Researcher: The site on this target, a putative methionine synthase from Heliobacteriaceae, mixes aromatic and leucine side chains with charged groups and exposed loop backbone. A binder has to cover the greasy parts without stranding the polar ones.

The target sequence is: MALYRFPLTKIDIEETRRYAGLTKAGEAFPEKLLEAACQEGLLHIEGRATWTSYPYNRKDGTIDSKAPFLLQGEGIRHHLAKAEEVVVLAATIGPGLEEAVEEHFAAGRYSHALLLDAAGTTAIEAIANQANRLIEEEAARRGYEATWRFSPGYGDWDLEVQASLLALIEASKLPLQLTSRSMLQPQKSITAIIGLFPRESMKDKEIIAKKNCRNHCQSCNQPNCPARKETQ

The starting minibinder, 86 residues long, is: GDEELDRMIRRMKEEIEKIREALGEGGEPSDEFIIALVFLILRRLPKKLDDEEIRRILKSFGFDDDEDLEDIRFRYYFRRRFREED

Co-folded model of the target and the binder:
């Protein structure tokens, strides 16, 4: 299990606008505000990730770790229906950005604090995407294809499993903690599971579609995904 | 308590006016932006407000009393991919 560092050279402004809830109408609104938040956010990023692979029994939903862990939830079980292994991933951008958000909030700069918070969401997604690509490359060398990532709290997958996922990755290697409500600290952090399955078990079109989740939301089997792009 | 919350709301309305000025003629922040800003403040309060208090705050920002709070909370959490907060 390796600890990875992921530098970012930019925080995508359009993704930040989407997370902030600003409309596309009026490109002038508030482009300078978004640029300022993304530029500041970049200064606070310390992207880190780690992941571990385990054998997976798709018949009963068991991750074959030292203390076997049963996955419960129709969404996650369907997501892993063809998987023979799972990769458990944790990632964070560190606490610096959310500390800056708190400083802006304390200073009464509420709009900037919200935009900076949205930039943080964009950043952690970018870190997770970079980690995903490395996981996919490693899996491909072993003849496996990867599902897109699925996190606790989405669909019918219980958020309380957060602690179990962190135990599977030895979270002590990342500066991550859980609150009493099973939320991650730092706030701009994720845990996720990725299924690995033999390339021969899927058609090439299916493999391509699943690897491009963010660009192919229409074919995605997660209709409630918060980042789902409109077809328009 | 209440005085601190009123001060925060006043500051938030001032920030919204600055945004309107930057937008120019007829520009207006989305309802989703205003909701996100309100819930950003609510998250940072030392105690959790009840639904009636939240409705009062939203009403001060122009939302109707009959707005579905669960829909409003969903719209806020919809923006926060992979984050689960109360």
């Amino acid at each position: 299990m390796a600890l990875y560092r992921f530098p970012l050279t930019k925080i995508d402004i359009e993704e930040t606008r989407r997370y902030a809830g600003l409309t596309k109408a009026g490109e002038a609104f508030p482009e300078k505000l978004l640029e300022a938040a993304c530029q500041e956010g970049l200064l606070h990023i310390e992207g880190r990730a780690t992941w571990t692979s385990y054998p997976y029994n798709r018949k009963d939903g068991t991750i074959d770790s030292k203390a076997p862990f049963l996955l419960q939830g129709e969404g996650i079980r369907h997501h892993l229906a063809k998987a023979e292994e799972v990769v458990v991933l944790a990632a964070t951008i560190g606490p610096g950005l959310e500390e800056a958000v708190e400083e802006h909030f304390a200073a009464g700069r509420y709009s900037h604090a919200l935009l900076l918070d949205a930039a943080g969401t964009t950043a952690i997604e970018a870190i997770a995407n970079q980690a995903n690509r490395l996981i996919e490359e490693e899996a491909a060398r072993r003849g496996y294809e990867a599902t897109w990532r699925f996190s606790p709290g989405y669909g019918d997958w219980d958020l309380e499993v957060q602690a179990s996922l962190l135990a599977l990755i030895e979270a002590s290697k990342l500066p991550l903690q859980l609150t009493s409500r099973s939320m991650l600290q730092p706030q701009k952090s994720i845990t996720a599971i990725i299924g690995l399955f033999p390339r021969e078990s899927m058609k090439d079109k299916e493999i391509i579609a699943k690897k491009n989740c963010r660009n192919h939301c229409q074919s995605c089997n997660q209709p409630n995904c918060p980042a789902r792009k409109e077809t328009q | 308590g209440d005085e601190e919350l009123d001060r925060m709301i006043r500051r938030m309305k001032e920030e919204i006016e600055k945004i309107r000025e930057a937008l120019g003629e007829g520009g207006e922040p989305s309802d989703e932006f205003i909701i996100a800003l309100v819930f950003l403040i609510l998250r940072r309060l030392p105690k959790k407000l009840d639904d009636e208090e939240i409705r009062r705050i939203l009403k001060s920002f122009g939302f109707d009393d009959d707005e579905d709070l669960e829909d409003i909370r969903f719209r806020y959490y919809f923006r926060r991919r992979f984050r689960e907060e109360d």

Modeller: All structures and outcomes here are computed, so they are plausible but untested. At the start, binder helices 1 and 2 lie against target F29, F105, Y110 and L114. Each trial edits the parent sequence, the best design so far, and is compared with it.

Researcher: The first trial is R81I. This binder loop arginine touches target P226 and forms a salt bridge with E125, though it sits near the like-charged R149. What happens?

Modeller: The variant is a poorer predicted binder, with no reliable placement on the target, so it is dropped. Losing the salt bridge may cost more than escaping the repulsion gains.

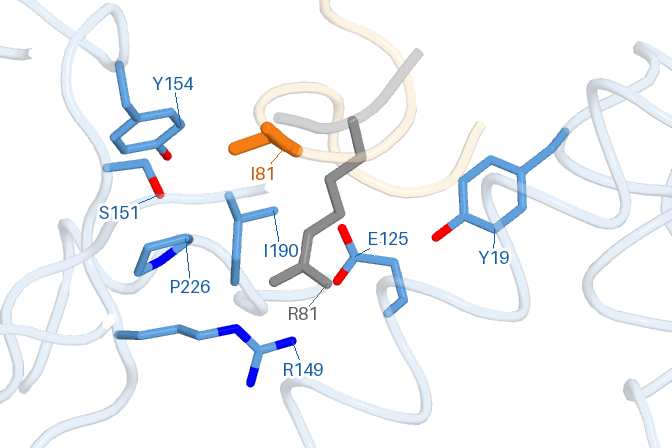
R81I near target E125, R149 and P226, with the old side chain gray, the new one orange and target residues blue. Here and below, any dashes link polar atoms that lie close in one sampled model; the discussion ignores those that don't recur across predictions.

Researcher: What about A36Q/E85R? Binder A36, in helix 2, rests on target L114, while loop residue E85 has no stable partner.

Modeller: This is a much better predicted binder and becomes the parent sequence. Q36 keeps L114 and hydrogen-bonds to the backbone of target A20, while R85 finds no lasting contact. The binder shifts, and its E15 now bonds to the backbone of target Y110. The glutamine's reach and polar tip plausibly help, but the two edits are not separated.

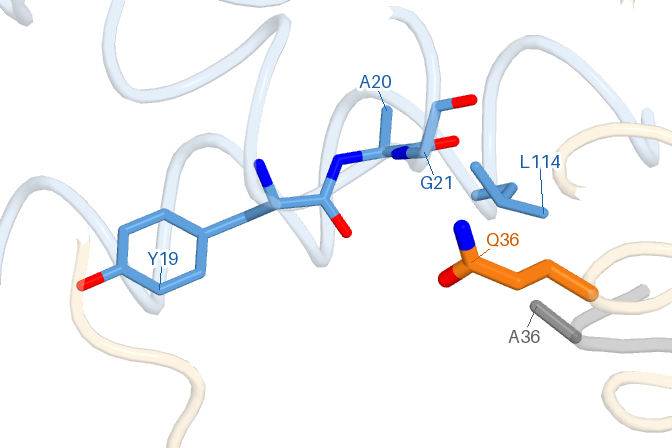
A36Q beside target Y19, A20, G21 and L114.

Researcher: In M8L/E32D, the helix 1 methionine lies against target F105 and Y110, and the helix 2 glutamate against target G21.

Modeller: The result is a much poorer predicted binder. L8 only grazes Y110, D32 has no steady partner, and binder E15 and Q36 lose their bonds to the backbone of target Y110 and A20. Both replacements may lack reach, though either could be responsible.

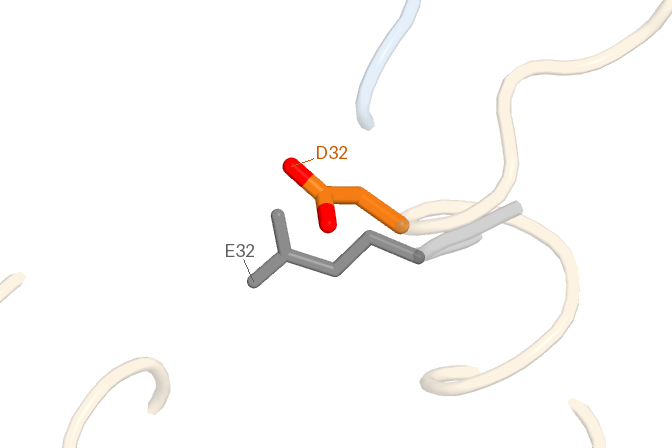
E32D, with the old binder laid onto the new pose and no target residue close enough to draw.

Researcher: And R44Q alone? Binder R44, in helix 2, forms a salt bridge with target E102 and leans on F105.

Modeller: That gives a far poorer predicted binder. Q44 still touches F105, but the bridge is gone, and the binder moves, again losing those backbone bonds from E15 and Q36. The charge pair probably helps hold the helices in position.

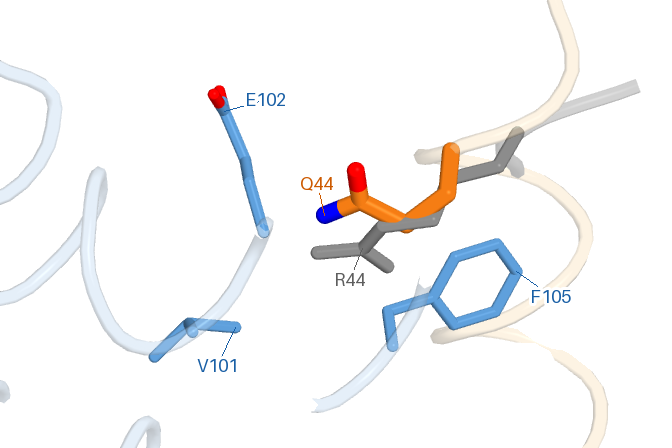
R44Q beside target V101, E102 and F105.

Researcher: P29Y/R85Q changes two binder loop residues, neither in steady contact with the target.

Modeller: It is a poorer predicted binder, so the parent sequence stays. Y29 reaches target F29 and Q85 brushes target L159, while binder A22 leaves target P30. The contacts do not clearly explain the decline.

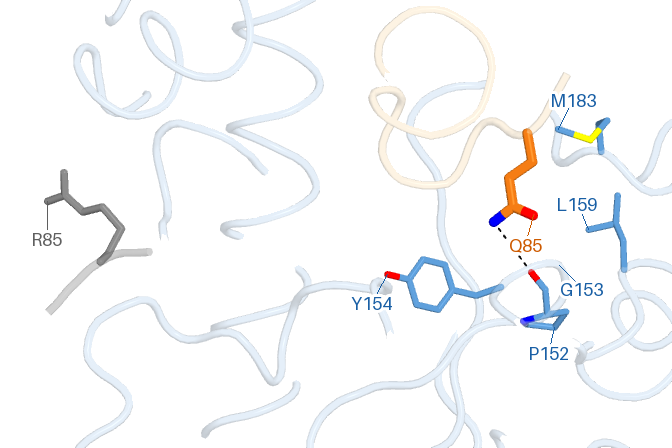
R85Q near target Y154, L159 and M183, with the old binder laid onto the new pose.

Researcher: How does E15T/F33Y fare? Binder E15, in helix 1, touches target R109 and hydrogen-bonds to Y110 and S111. Binder F33, in helix 2, nestles among target L22, F29, S111 and L114.

Modeller: This is a much poorer predicted binder, with no dependable pose. Threonine may be too short for the glutamate's bonds, and tyrosine may push a hydroxyl into a largely nonpolar pocket. The blame cannot be divided.

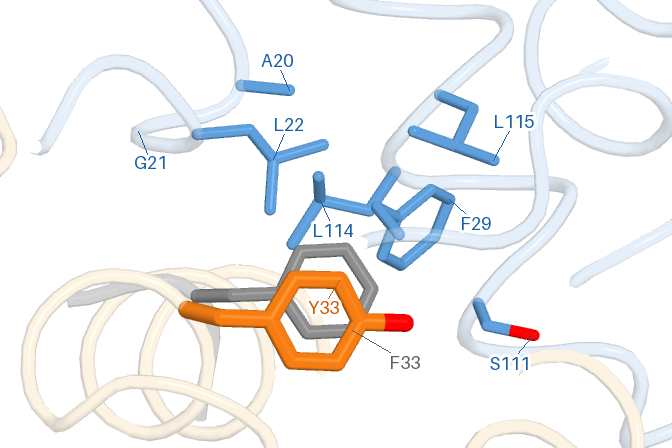
F33Y among target L22, F29, S111 and L114, with the variant laid onto the earlier design's pose.

Researcher: F82S replaces a binder loop ring that contacts target Y154 and A227.

Modeller: The variant is about equal as a predicted binder and is not kept. S82 still touches Y154, so the ring seems to contribute little.

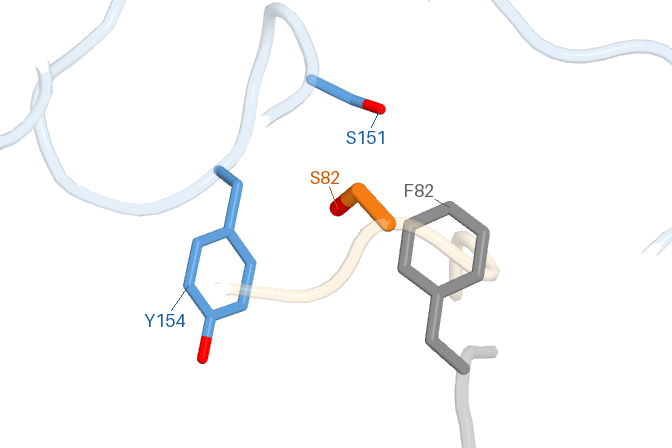
F82S near target S151 and Y154, with the old binder laid onto the new pose.

Researcher: Take L40P/K48I/E84Y. Binder L40, in helix 2, sits on target F105 and Y110. In the binder's loops, K48 is near the like-charged target R181, and E84 has no regular partner.

Modeller: Together they make a far poorer predicted binder that cannot be placed with confidence. Proline is the natural suspect, since it lacks the backbone NH a helix needs, but its effect is not isolated.

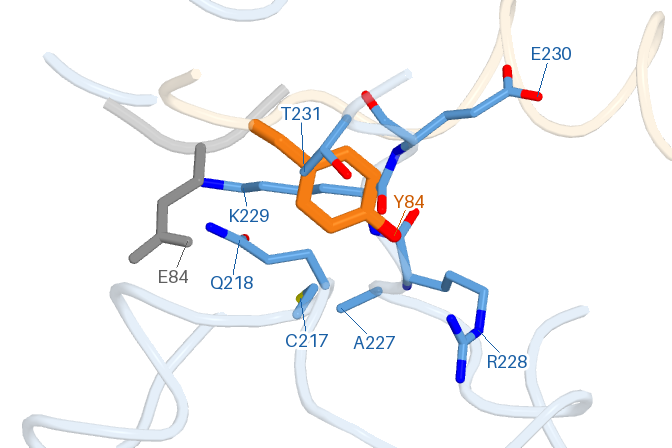
E84Y near target A227, R228 and K229, with the variant laid onto the earlier design's pose.

Researcher: What does E84T do to that same unpartnered loop glutamate?

Modeller: It leaves a comparable predicted binder, and the parent sequence stands. T84 only skims target E125 and R149, probably too lightly to matter.

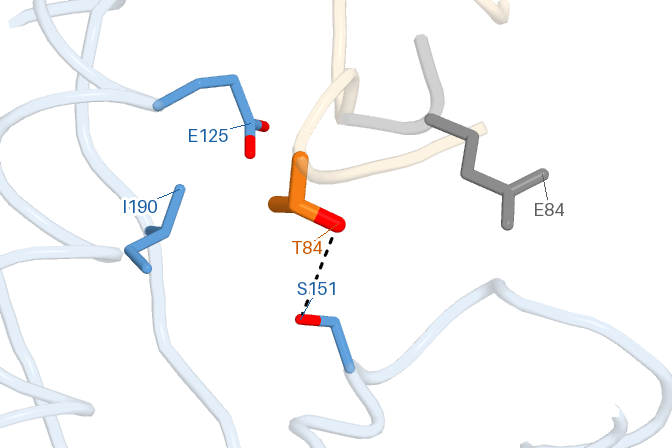
E84T near target E125, S151 and I190, with the old binder laid onto the new pose.

Researcher: S30D sits in the binder loop just before helix 2. The serine hydrogen-bonds to the backbone of target G21 and touches target E27.

Modeller: This is a better predicted binder and is carried forward. D30 lies along target G21, L22 and K24 and bonds to the backbone of K24. A carboxylate accepts hydrogen bonds from backbone NH groups well, which likely suits this loop. In the shifted pose, binder F74 and F78 gain contacts, although Q36 loses its bond to target A20.

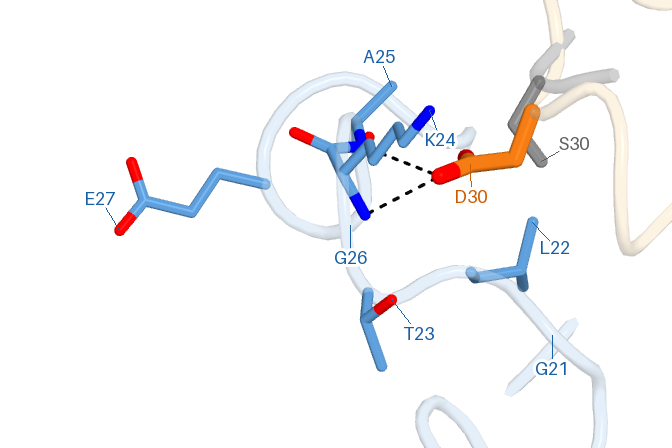
S30D beside the target loop from G21 to E27.

Researcher: Now R44Q is tried on this parent sequence, where the arginine still pairs with target E102 and touches F105.

Modeller: Again it is a much poorer predicted binder. Q44 retains only F105, and binder E15 loses its bond to the backbone of target Y110. A new salt bridge from binder R43 to target D117 does not compensate, suggesting that the location of the charge pair matters.

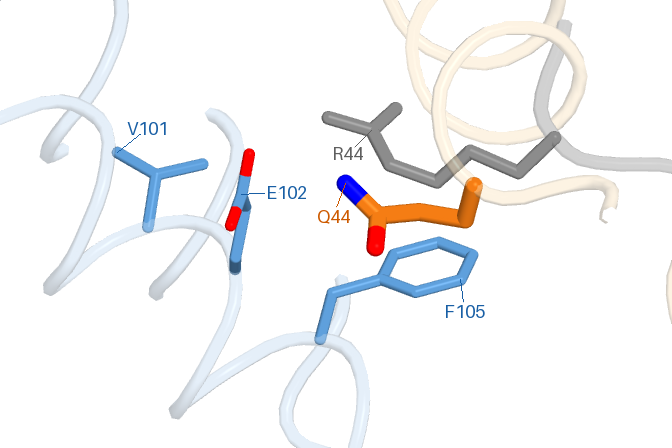
R44Q with target V101, E102 and F105.

Researcher: In L23M/G27Q/F82R, binder L23, in helix 1, contacts target F29 and P30. Loop residues G27 and F82 have no steady contact in this parent sequence.

Modeller: The trio is a better predicted binder and becomes the parent sequence. M23 covers target A28 and F29, Q27 also meets A28, and R82 stays unpartnered. Binder I19 gains target L33 and Q36 bonds to the backbone of target Y19, while binder F74 and F78 lose their new contacts. Fuller coverage around F29 may explain the gain, but no single edit can claim it.

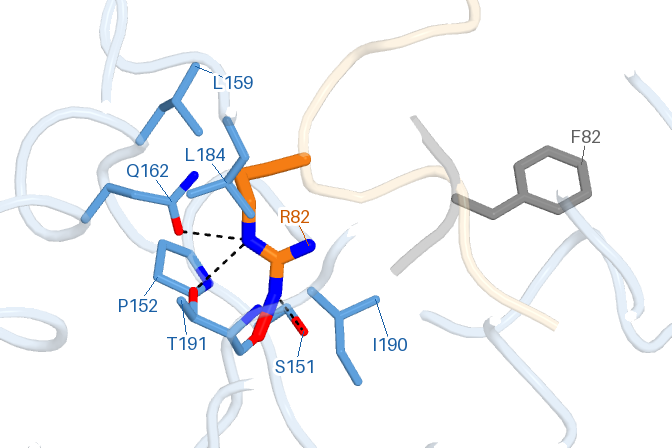
F82R near target S151, P152 and L159, with the old binder laid onto the new pose.

Researcher: What of I19L/E32F/I41L? Binder I19, in helix 1, touches target F29 and L33. In helix 2, E32 touches target G21, and I41 touches target F105 and Y110.

Modeller: The outcome is a poorer predicted binder. F32 still meets G21, but L19 keeps only F29 and L41 only F105. Leucine branches differently from isoleucine and may fit these spots less well, though the phenylalanine could also contribute.

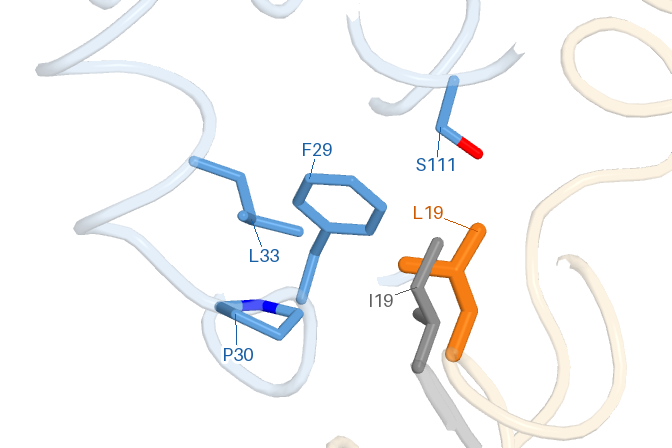
I19L beside target F29, P30 and L33.

Researcher: With R11S/P29L/V38I, the helix 1 arginine lies on target G108 and Y110. Binder P29, in a loop, and V38, in helix 2, have no stable contacts.

Modeller: As a predicted binder it is essentially unchanged, and it is not adopted. S11 hardly reaches its old partners, and I38 finds none. L29 meets target F29 as binder M23 leaves it. Either R11 matters little or gains and losses cancel.

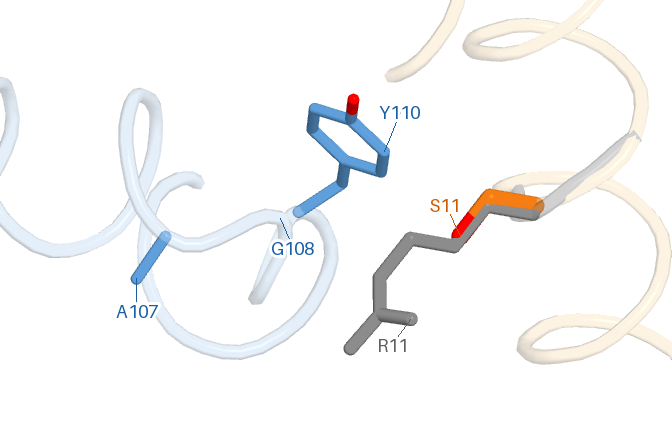
R11S beside target A107, G108 and Y110.

Researcher: And R11S/R44Q? Binder R11 rests on target G108 and Y110, while R44 holds target E102 and F105.

Modeller: This pair is a poorer predicted binder. S11 makes only glancing contact, Q44 keeps F105 without the salt bridge, and binder L40 leaves target Y110. Given the trials of R44Q alone, the lost bridge is the likelier cause.

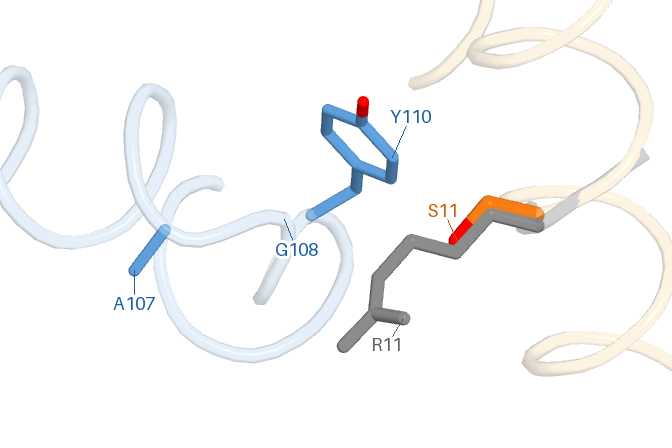
R11S with target A107, G108 and Y110.

Researcher: Consider I19M/A22E/R44E. Binder I19 contacts target F29 and L33, its helix neighbour A22 grazes target P30, and R44 has its usual partners, E102 and F105.

Modeller: It is a far poorer predicted binder. M19 loses L33, E22 only brushes P30 and L33, and E44 stays on F105 but sets a negative charge beside E102. Turning attraction into repulsion probably hurts, alongside any cost from the other edits.

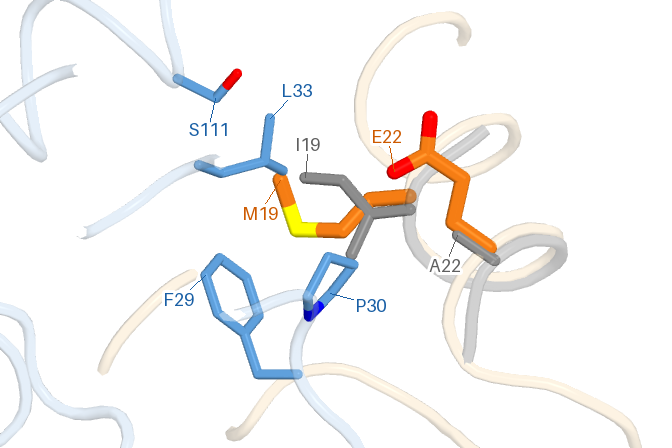
I19M and A22E near target F29, P30 and L33.

Researcher: In E15F/R44L/R79Y, binder E15 touches target R109 and bonds to the backbone of Y110 and S111. R44 bridges to target E102, and loop residue R79 has no steady partner.

Modeller: The variant is a much poorer predicted binder, and no credible pose emerges. Phenylalanine and leucine side chains can form neither hydrogen bonds nor salt bridges, so two polar anchors presumably fail together.

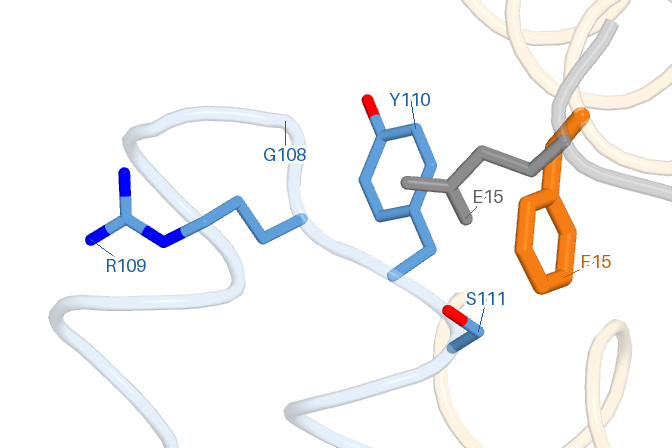
E15F near target R109, Y110 and S111, with the variant laid onto the earlier design's pose.

Researcher: What about E15D/F33I? Binder E15 makes those same backbone bonds, and F33 sits against target L22, F29 and L114.

Modeller: This too is a far poorer predicted binder. D15 touches Y110 without the hydrogen bonds, and I33 makes only faint contact with target L22, A28 and L114. Keeping charge and hydrophobicity seems insufficient when length and shape change, though the edits cannot be judged separately.

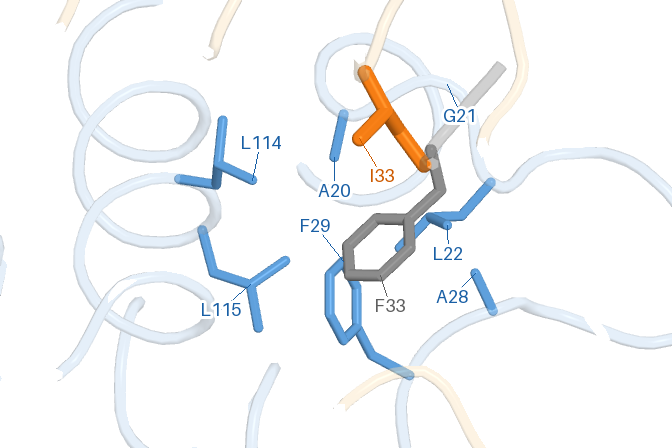
F33I among target L22, A28, F29 and L114.

Researcher: Which design comes out best overall?

Modeller: The one carrying L23M/G27Q/S30D/A36Q/F82R/E85R. It is a much better predicted binder than the start, with a confidently modelled interface.

Its sequence is: GDEELDRMIRRMKEEIEKIREAMGEGQEPDDEFIIQLVFLILRRLPKKLDDEEIRRILKSFGFDDDEDLEDIRFRYYFRRRRRERD

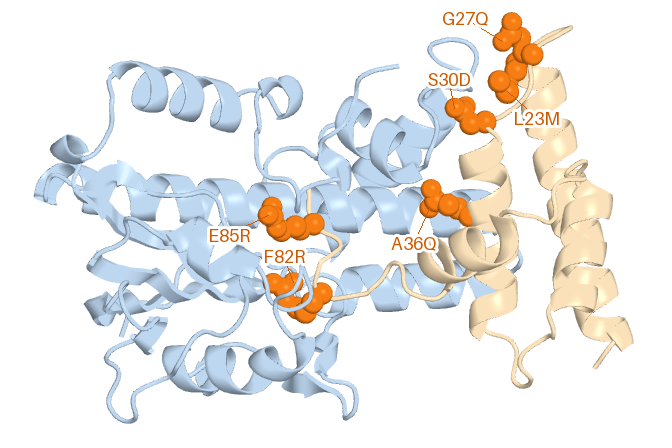
The final complex, with the target pale blue, the binder pale orange and side chains that differ from the start as orange spheres.

Researcher: So what does this target want from a binder?

Modeller: The predictions favor a nonpolar core held in place by polar anchors. Binder M8, M12, L37, L40 and I41 gather around target Y110, with the last two also covering F105. Binder I19, M23 and the F33 ring cover target F29, and F33 extends to L22 and L114.

The best-supported anchors, each tested by a single edit, are arginine at binder 44, facing target E102, and aspartate at 30, which finally bonds to the backbone of target T23, K24 and A25. Combined edits also favor long polar side chains that reach target backbone: glutamate at 15 for Y110 and S111, and glutamine at 36 for Y19 and A20.

Binder positions 82 and 84 look tolerant, whereas arginine is preferred over isoleucine at 81. The predictions argue against a neutral or acidic residue at 44 and, less directly, against proline within helix 2, shortening E15, or reshaping the core side chains, even with similar-looking replacements.